The site on the Imm8 family immunity protein from Listeria seeligeri posed a problem of mixed chemistry. A strand edge offered backbone groups for hydrogen bonding, while the surface beside it combined aromatic and aliphatic side chains with charged ones. A partner had to accommodate all of these in a single pose.

The target sequence was: MNNFYFHLEFNINEVSDERSSIFSVVVATPYSLNQRKINVKTSKTKFLVVNQFDWNEIKNKIERITEDCQCDYSNIEVLLDYFNWEYE

The starting design was a minibinder of 67 residues: MRLRIQFFSRETERRFRVPEEELEALRGESGAAVVRALRPDGSSEWVLVAYEFDENGKPQVVFAMPV

Its first strand and flanking loops paired with the backbone of target E9, N11, N13 and V15, and its other strands lay against target F4, F6, F53 and W55. In each round, a script mutated the incumbent, the best design up to that point. All structures, and every gain, loss or lack of change, were estimated by computation and not measured.

## Round 1: positions 2, 9 and 62

Mutating R to H at position 2, S to K at position 9 and V to I at position 62 had a large negative predicted effect. Binder R2 had paired with target V15, binder S9 had grazed target H7 and E9, and binder V62 had rested on target W55. The variant could not be placed reliably, leaving the cause unknown, and the starting design was retained.

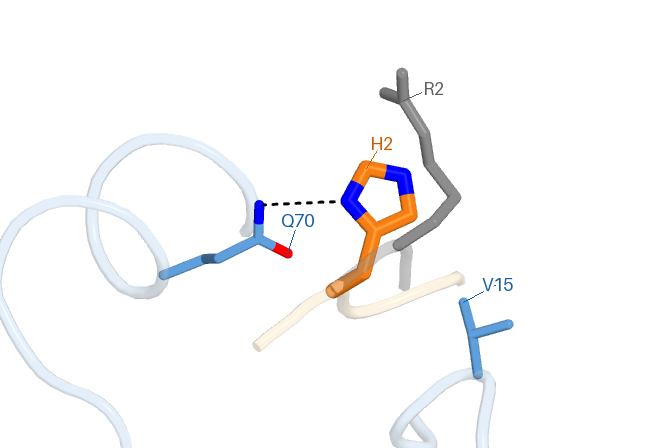
R to H at binder position 2 near target V15 and Q70, with the old side chain gray, the new one orange and target residues blue. Only one of the repeated predictions is pictured each time, with dashes for its possible hydrogen bonds; the text follows the consensus of the predictions, so the two can differ.

## Round 2: positions 3 and 65

For L to F at position 3 with M to V at position 65, the predicted effect was positive, and both were carried forward. On the first strand, leucine had only skimmed the surface, whereas phenylalanine lay against target I12, E14, T66, C71, D72 and I76. On the fourth, valine kept target M1 and F4 and added F6. Fuller nonpolar contact probably helped, though neither mutation was tested alone.

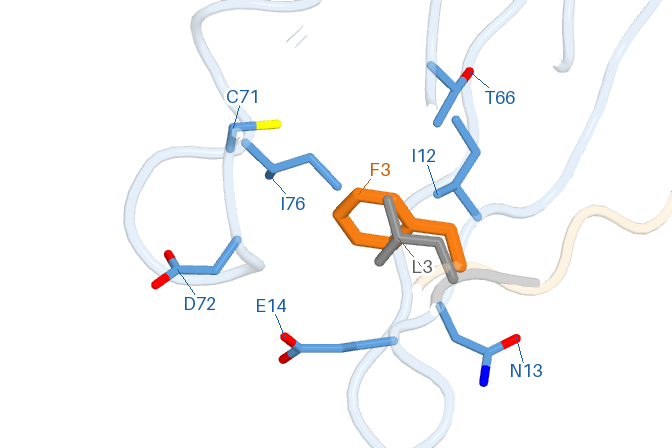
L to F at binder position 3, with target I12, E14, T66, C71, D72 and I76.

## Round 3: positions 8 and 67

F to H at position 8 and V to F at position 67 gave a strongly negative predicted effect. Histidine, in the loop after the first strand, gained a hydrogen bond to target N11 but lost target I22, perhaps a poor exchange for nonpolar burial. The new terminal phenylalanine also loosened contact with target M1.

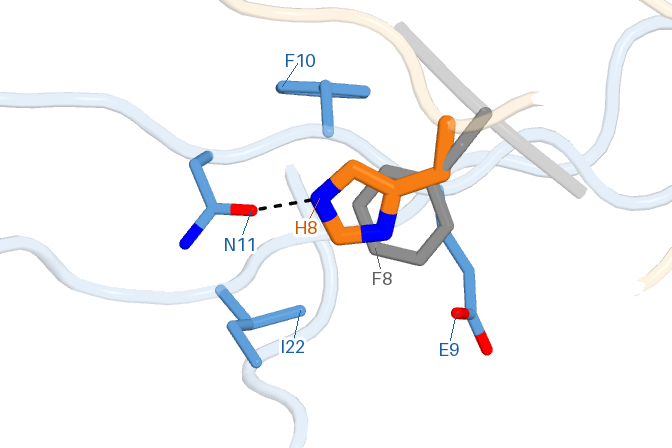
F to H at binder position 8, with target E9, F10, N11 and I22.

## Round 4: positions 3 and 50

The predicted effect of F to I at position 3 and A to K at position 50 was large and negative. Isoleucine reached only target T66 and Q70, giving up most of the ring's footprint. Lysine, on the third strand, still met target W55, but may have been costly to bury beside it.

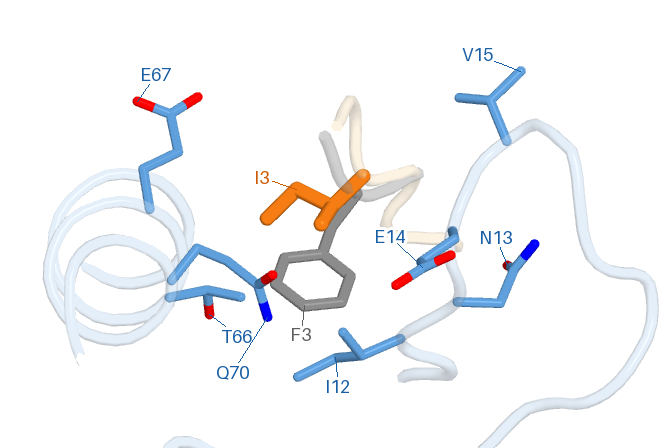
F to I at binder position 3, with target I12, E14, T66 and Q70.

## Round 5: positions 7, 10 and 63

Next came F to K at position 7, R to Q at position 10 and F to Y at position 63, with a sharply negative predicted effect. Binder F7 and F63 had both met target L8 and W55, and binder R10 had formed a salt bridge with target E9. No dependable pose emerged, so added polarity at the nonpolar face and the missing arginine charge remained only plausible causes.

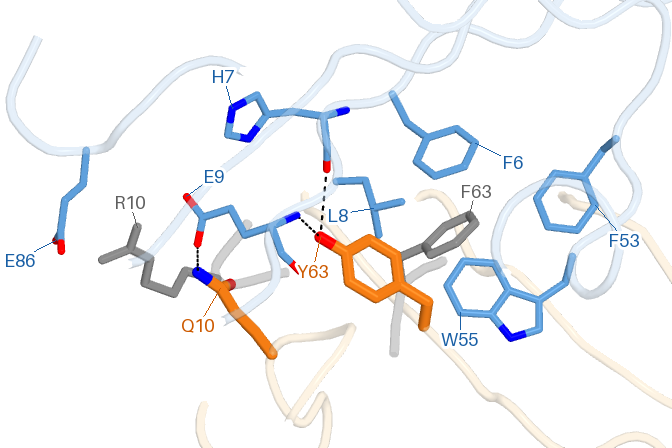
F to Y at binder position 63 and R to Q at position 10, with target F6, E9, F53 and W55.

## Round 6: positions 3 and 8

Combining F to Y at position 3 with F to H at position 8 produced a large negative predicted effect. Both rings became more polar where they had met nonpolar groups, including target I76 and I22 respectively. The modelled complex was too uncertain to show what followed.

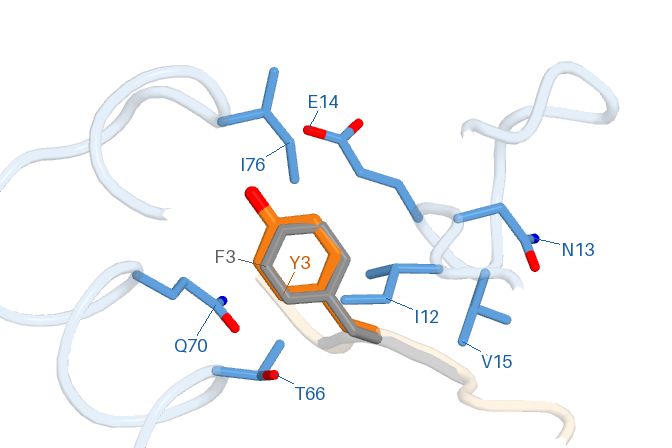
F to Y at binder position 3, with target I12, E14, T66 and I76.

## Round 7: positions 3, 8 and 65

With F to L at position 3, F to I at position 8 and V to I at position 65, the predicted effect was strongly negative. Binder L3 lost target C71, D72 and I76, and binder I65 lost target M1 and F4, although binder I8 retained the ring's partners. Since every replacement was hydrophobic, shape appeared to matter too.

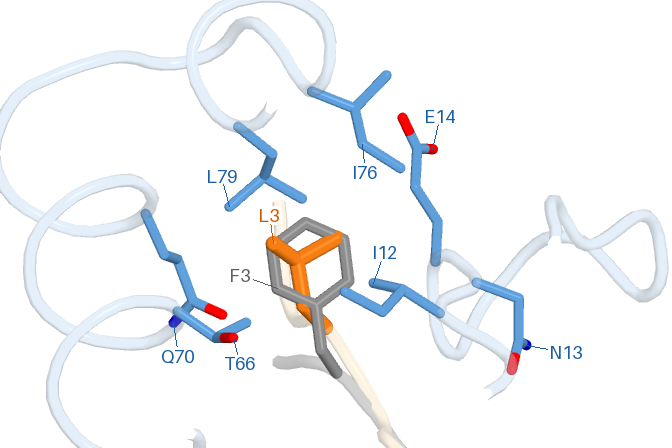
F to L at binder position 3, with target I12, E14, T66 and I76.

## Round 8: positions 6, 25 and 32

Q to T at position 6, A to R at position 25 and A to Q at position 32 had a positive predicted effect, and this variant became the incumbent. On the second strand, glutamine kept alanine's contact with target F53 and added hydrogen bonds to the backbone of target F53 and W55. Threonine, which generally suits strands, preserved the pairing with target N11, while the arginine in the second helix made no lasting contact. The new bonds offered one explanation, but the contributions were not separated.

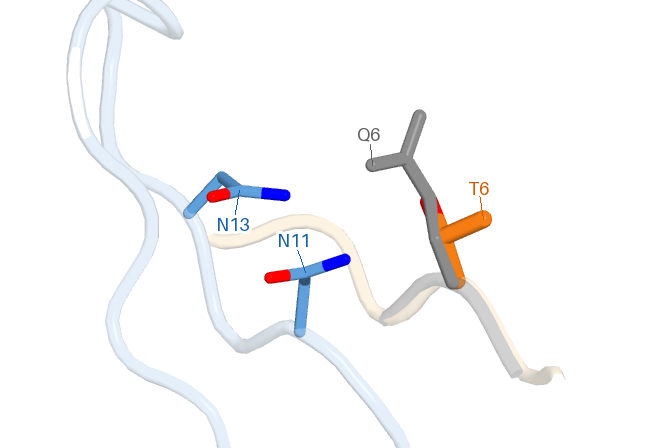
Q to T at binder position 6, with target N11 and N13.

## Round 9: positions 3, 8 and 52

A large negative predicted effect followed F to P at position 3, F to I at position 8 and E to V at position 52. Proline, which lacks an amide hydrogen and fits strands poorly, lost target I12 and E14. Isoleucine kept the existing contacts, while valine could not maintain the salt bridge to target K59.

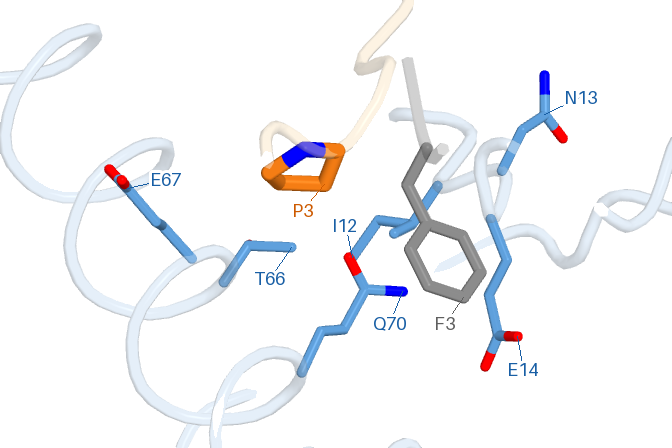
F to P at binder position 3, with target I12, E14, T66, E67 and Q70.

## Round 10: positions 7 and 31

The predicted effect was negative for F to M at position 7 with G to V at position 31. Methionine met the same target residues as the ring, L8, F10, W55, K59 and I62, though perhaps less snugly. Valine settled against target W55, and neighboring binder S30 lost its hydrogen bond to target N56. Either mutation could have been responsible.

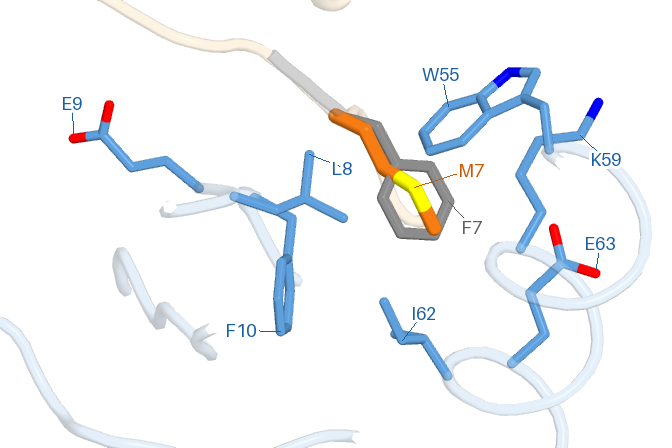
F to M at binder position 7, with target L8, F10, W55, K59 and I62.

## Round 11: positions 8 and 65

Pairing F to H at position 8 with V to R at position 65 made the predicted effect strongly negative. Histidine bonded to target N11 and this time kept target I22. Arginine bonded to the backbone of target N3 but left target M1 and F6. The added hydrogen bonds apparently did not repay the cost of polar groups in nonpolar surroundings.

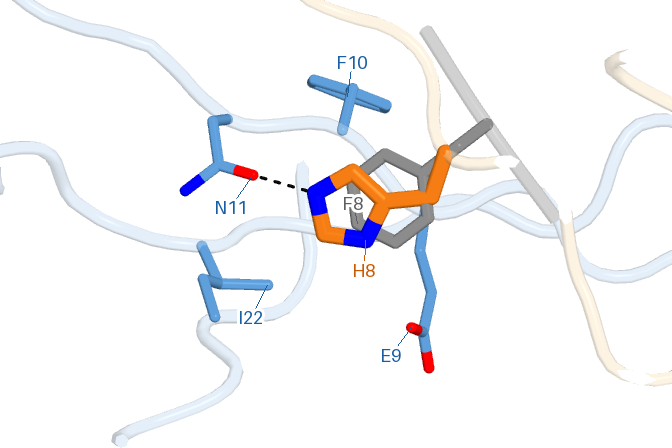
F to H at binder position 8, with target E9, F10, N11 and I22.

## Round 12: positions 4, 7 and 67

R to Y at position 4, F to R at position 7 and V to L at position 67 together had a large negative predicted effect. Binder R7 left the pocket lined by target L8, F10 and W55 for target N11, and binder F8 lost its backbone pairing with target E9. This suggested that the charge had disturbed the strand. Tyrosine gained contact with target N13 and V15, and leucine stayed on target M1.

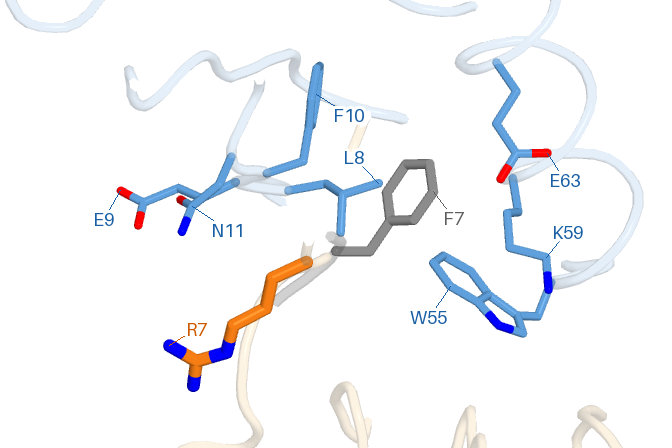
F to R at binder position 7, with target L8, F10, N11 and W55.

## Round 13: positions 10, 50 and 63

For R to F at position 10, A to S at position 50 and F to W at position 63, the predicted effect was heavily negative. The mutations removed the partner of target E9 and E86, put a hydroxyl near target W55, and enlarged a ring already among aromatic target residues. Without a trustworthy pose, these possible causes could not be distinguished.

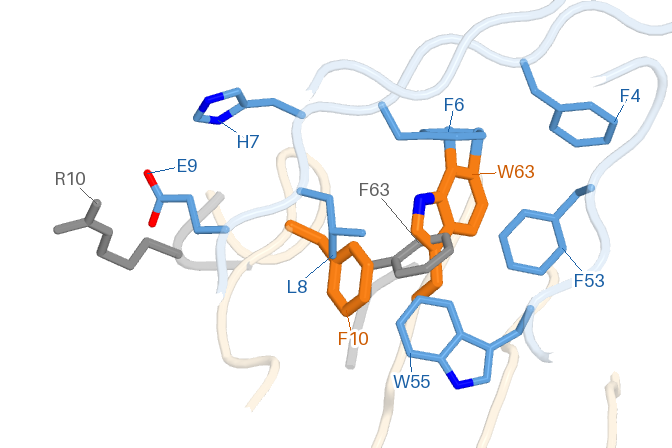
F to W at binder position 63 and R to F at position 10, with target F6, E9, F53 and W55.

## Round 14: positions 7 and 63

Changing F to L at position 7 and F to Q at position 63 brought a large negative predicted effect. Leucine no longer reached target L8 or I62. Glutamine bonded to the backbone of target H7 but abandoned target L8, F53 and W55. Thinner nonpolar contact at both positions was the likely cost.

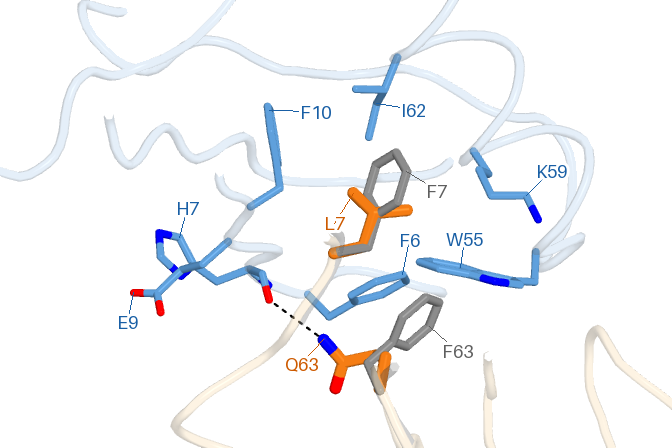
F to L at binder position 7 and F to Q at position 63, with target F6, H7, F10 and W55.

## Round 15: positions 1 and 52

The predicted effect of M to G at position 1 and E to R at position 52 was about neutral, and the incumbent stayed. Glycine lost target E14 and arginine lost target W55 and K59, while binder R2 picked up target C71 and D72. Either the lost contacts, salt bridge included, mattered little, or the new ones compensated.

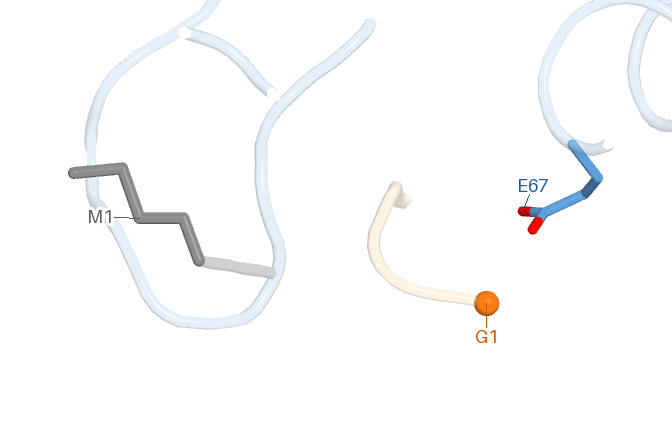
M to G at binder position 1 near target E67, with the old binder laid onto the new pose.

## Round 16: positions 8, 50 and 63

F to L at position 8, A to G at position 50 and F to A at position 63 gave a positive predicted effect, and all were kept. Leucine preserved contact with target E9, F10 and I22, alanine still met target F6, F53 and W55, and glycine only brushed the surface. Meanwhile binder F3 gained target Y73 and I76, and binder I5 gained target I62. Smaller side chains may have let the sheet settle better without burying polar groups.

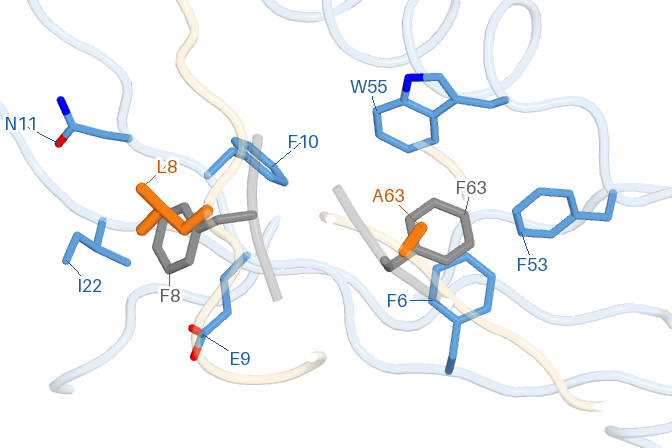
F to L at binder position 8 and F to A at position 63, with target F6, F10, I22, F53 and W55.

## Round 17: positions 12 and 21

With T to I at position 12 and E to A at position 21, the predicted effect was negative. Neither helical position held a steady target contact before or after. Binder E11 gained a hydrogen bond to target H7 and binder V67 lost target M1, but the contacts did not clearly explain the result.

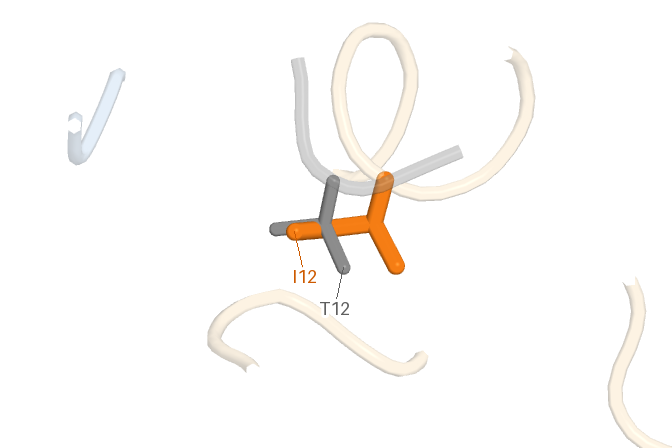
T to I at binder position 12, with no target residue near enough to draw.

## The resulting design

The best design combined the mutations of rounds 2, 8 and 16. It was predicted to be far better than the start, with a confidently modelled interface.

Its sequence was: MRFRITFLSRETERRFRVPEEELERLRGESGQAVVRALRPDGSSEWVLVGYEFDENGKPQVVAAVPV

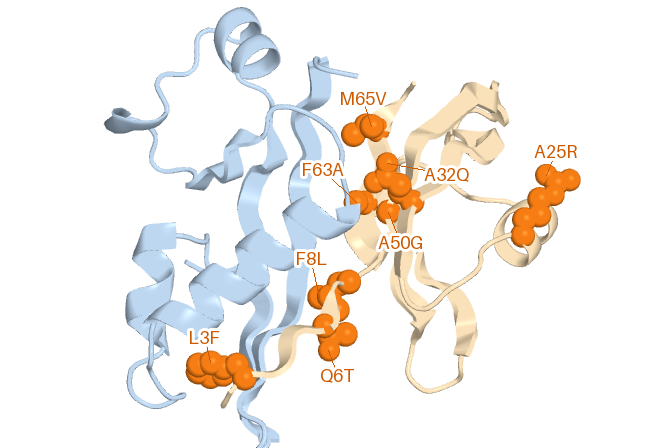
The final complex, with the target pale blue, the binder pale orange and side chains that differ from the start as orange spheres.

The predictions favored a binder whose positions 2, 4, 6 and 8 paired with the target's strand edge, supported by well-fitted nonpolar side chains. They preferred phenylalanine at position 3, against target I12 and I76, and at position 7, among target L8, F10 and W55, with binder I5 between them. Leucine or phenylalanine suited position 8, and alanine at 63 and valine at 65 suited the aromatic patch around target F6 and F53. The favored polar contacts included binder Q32 with the backbone of target W55 and binder R10 with target E9, whereas the salt bridge from binder E52 appeared replaceable.

The predictions disfavored variants with polar or charged side chains at positions 7, 8, 50, 63 or 65, isoleucine at 8, a larger ring at 63, or any tested replacement of phenylalanine at 3 or 7. Because mutations always came in groups, each of these preferences remained an inference.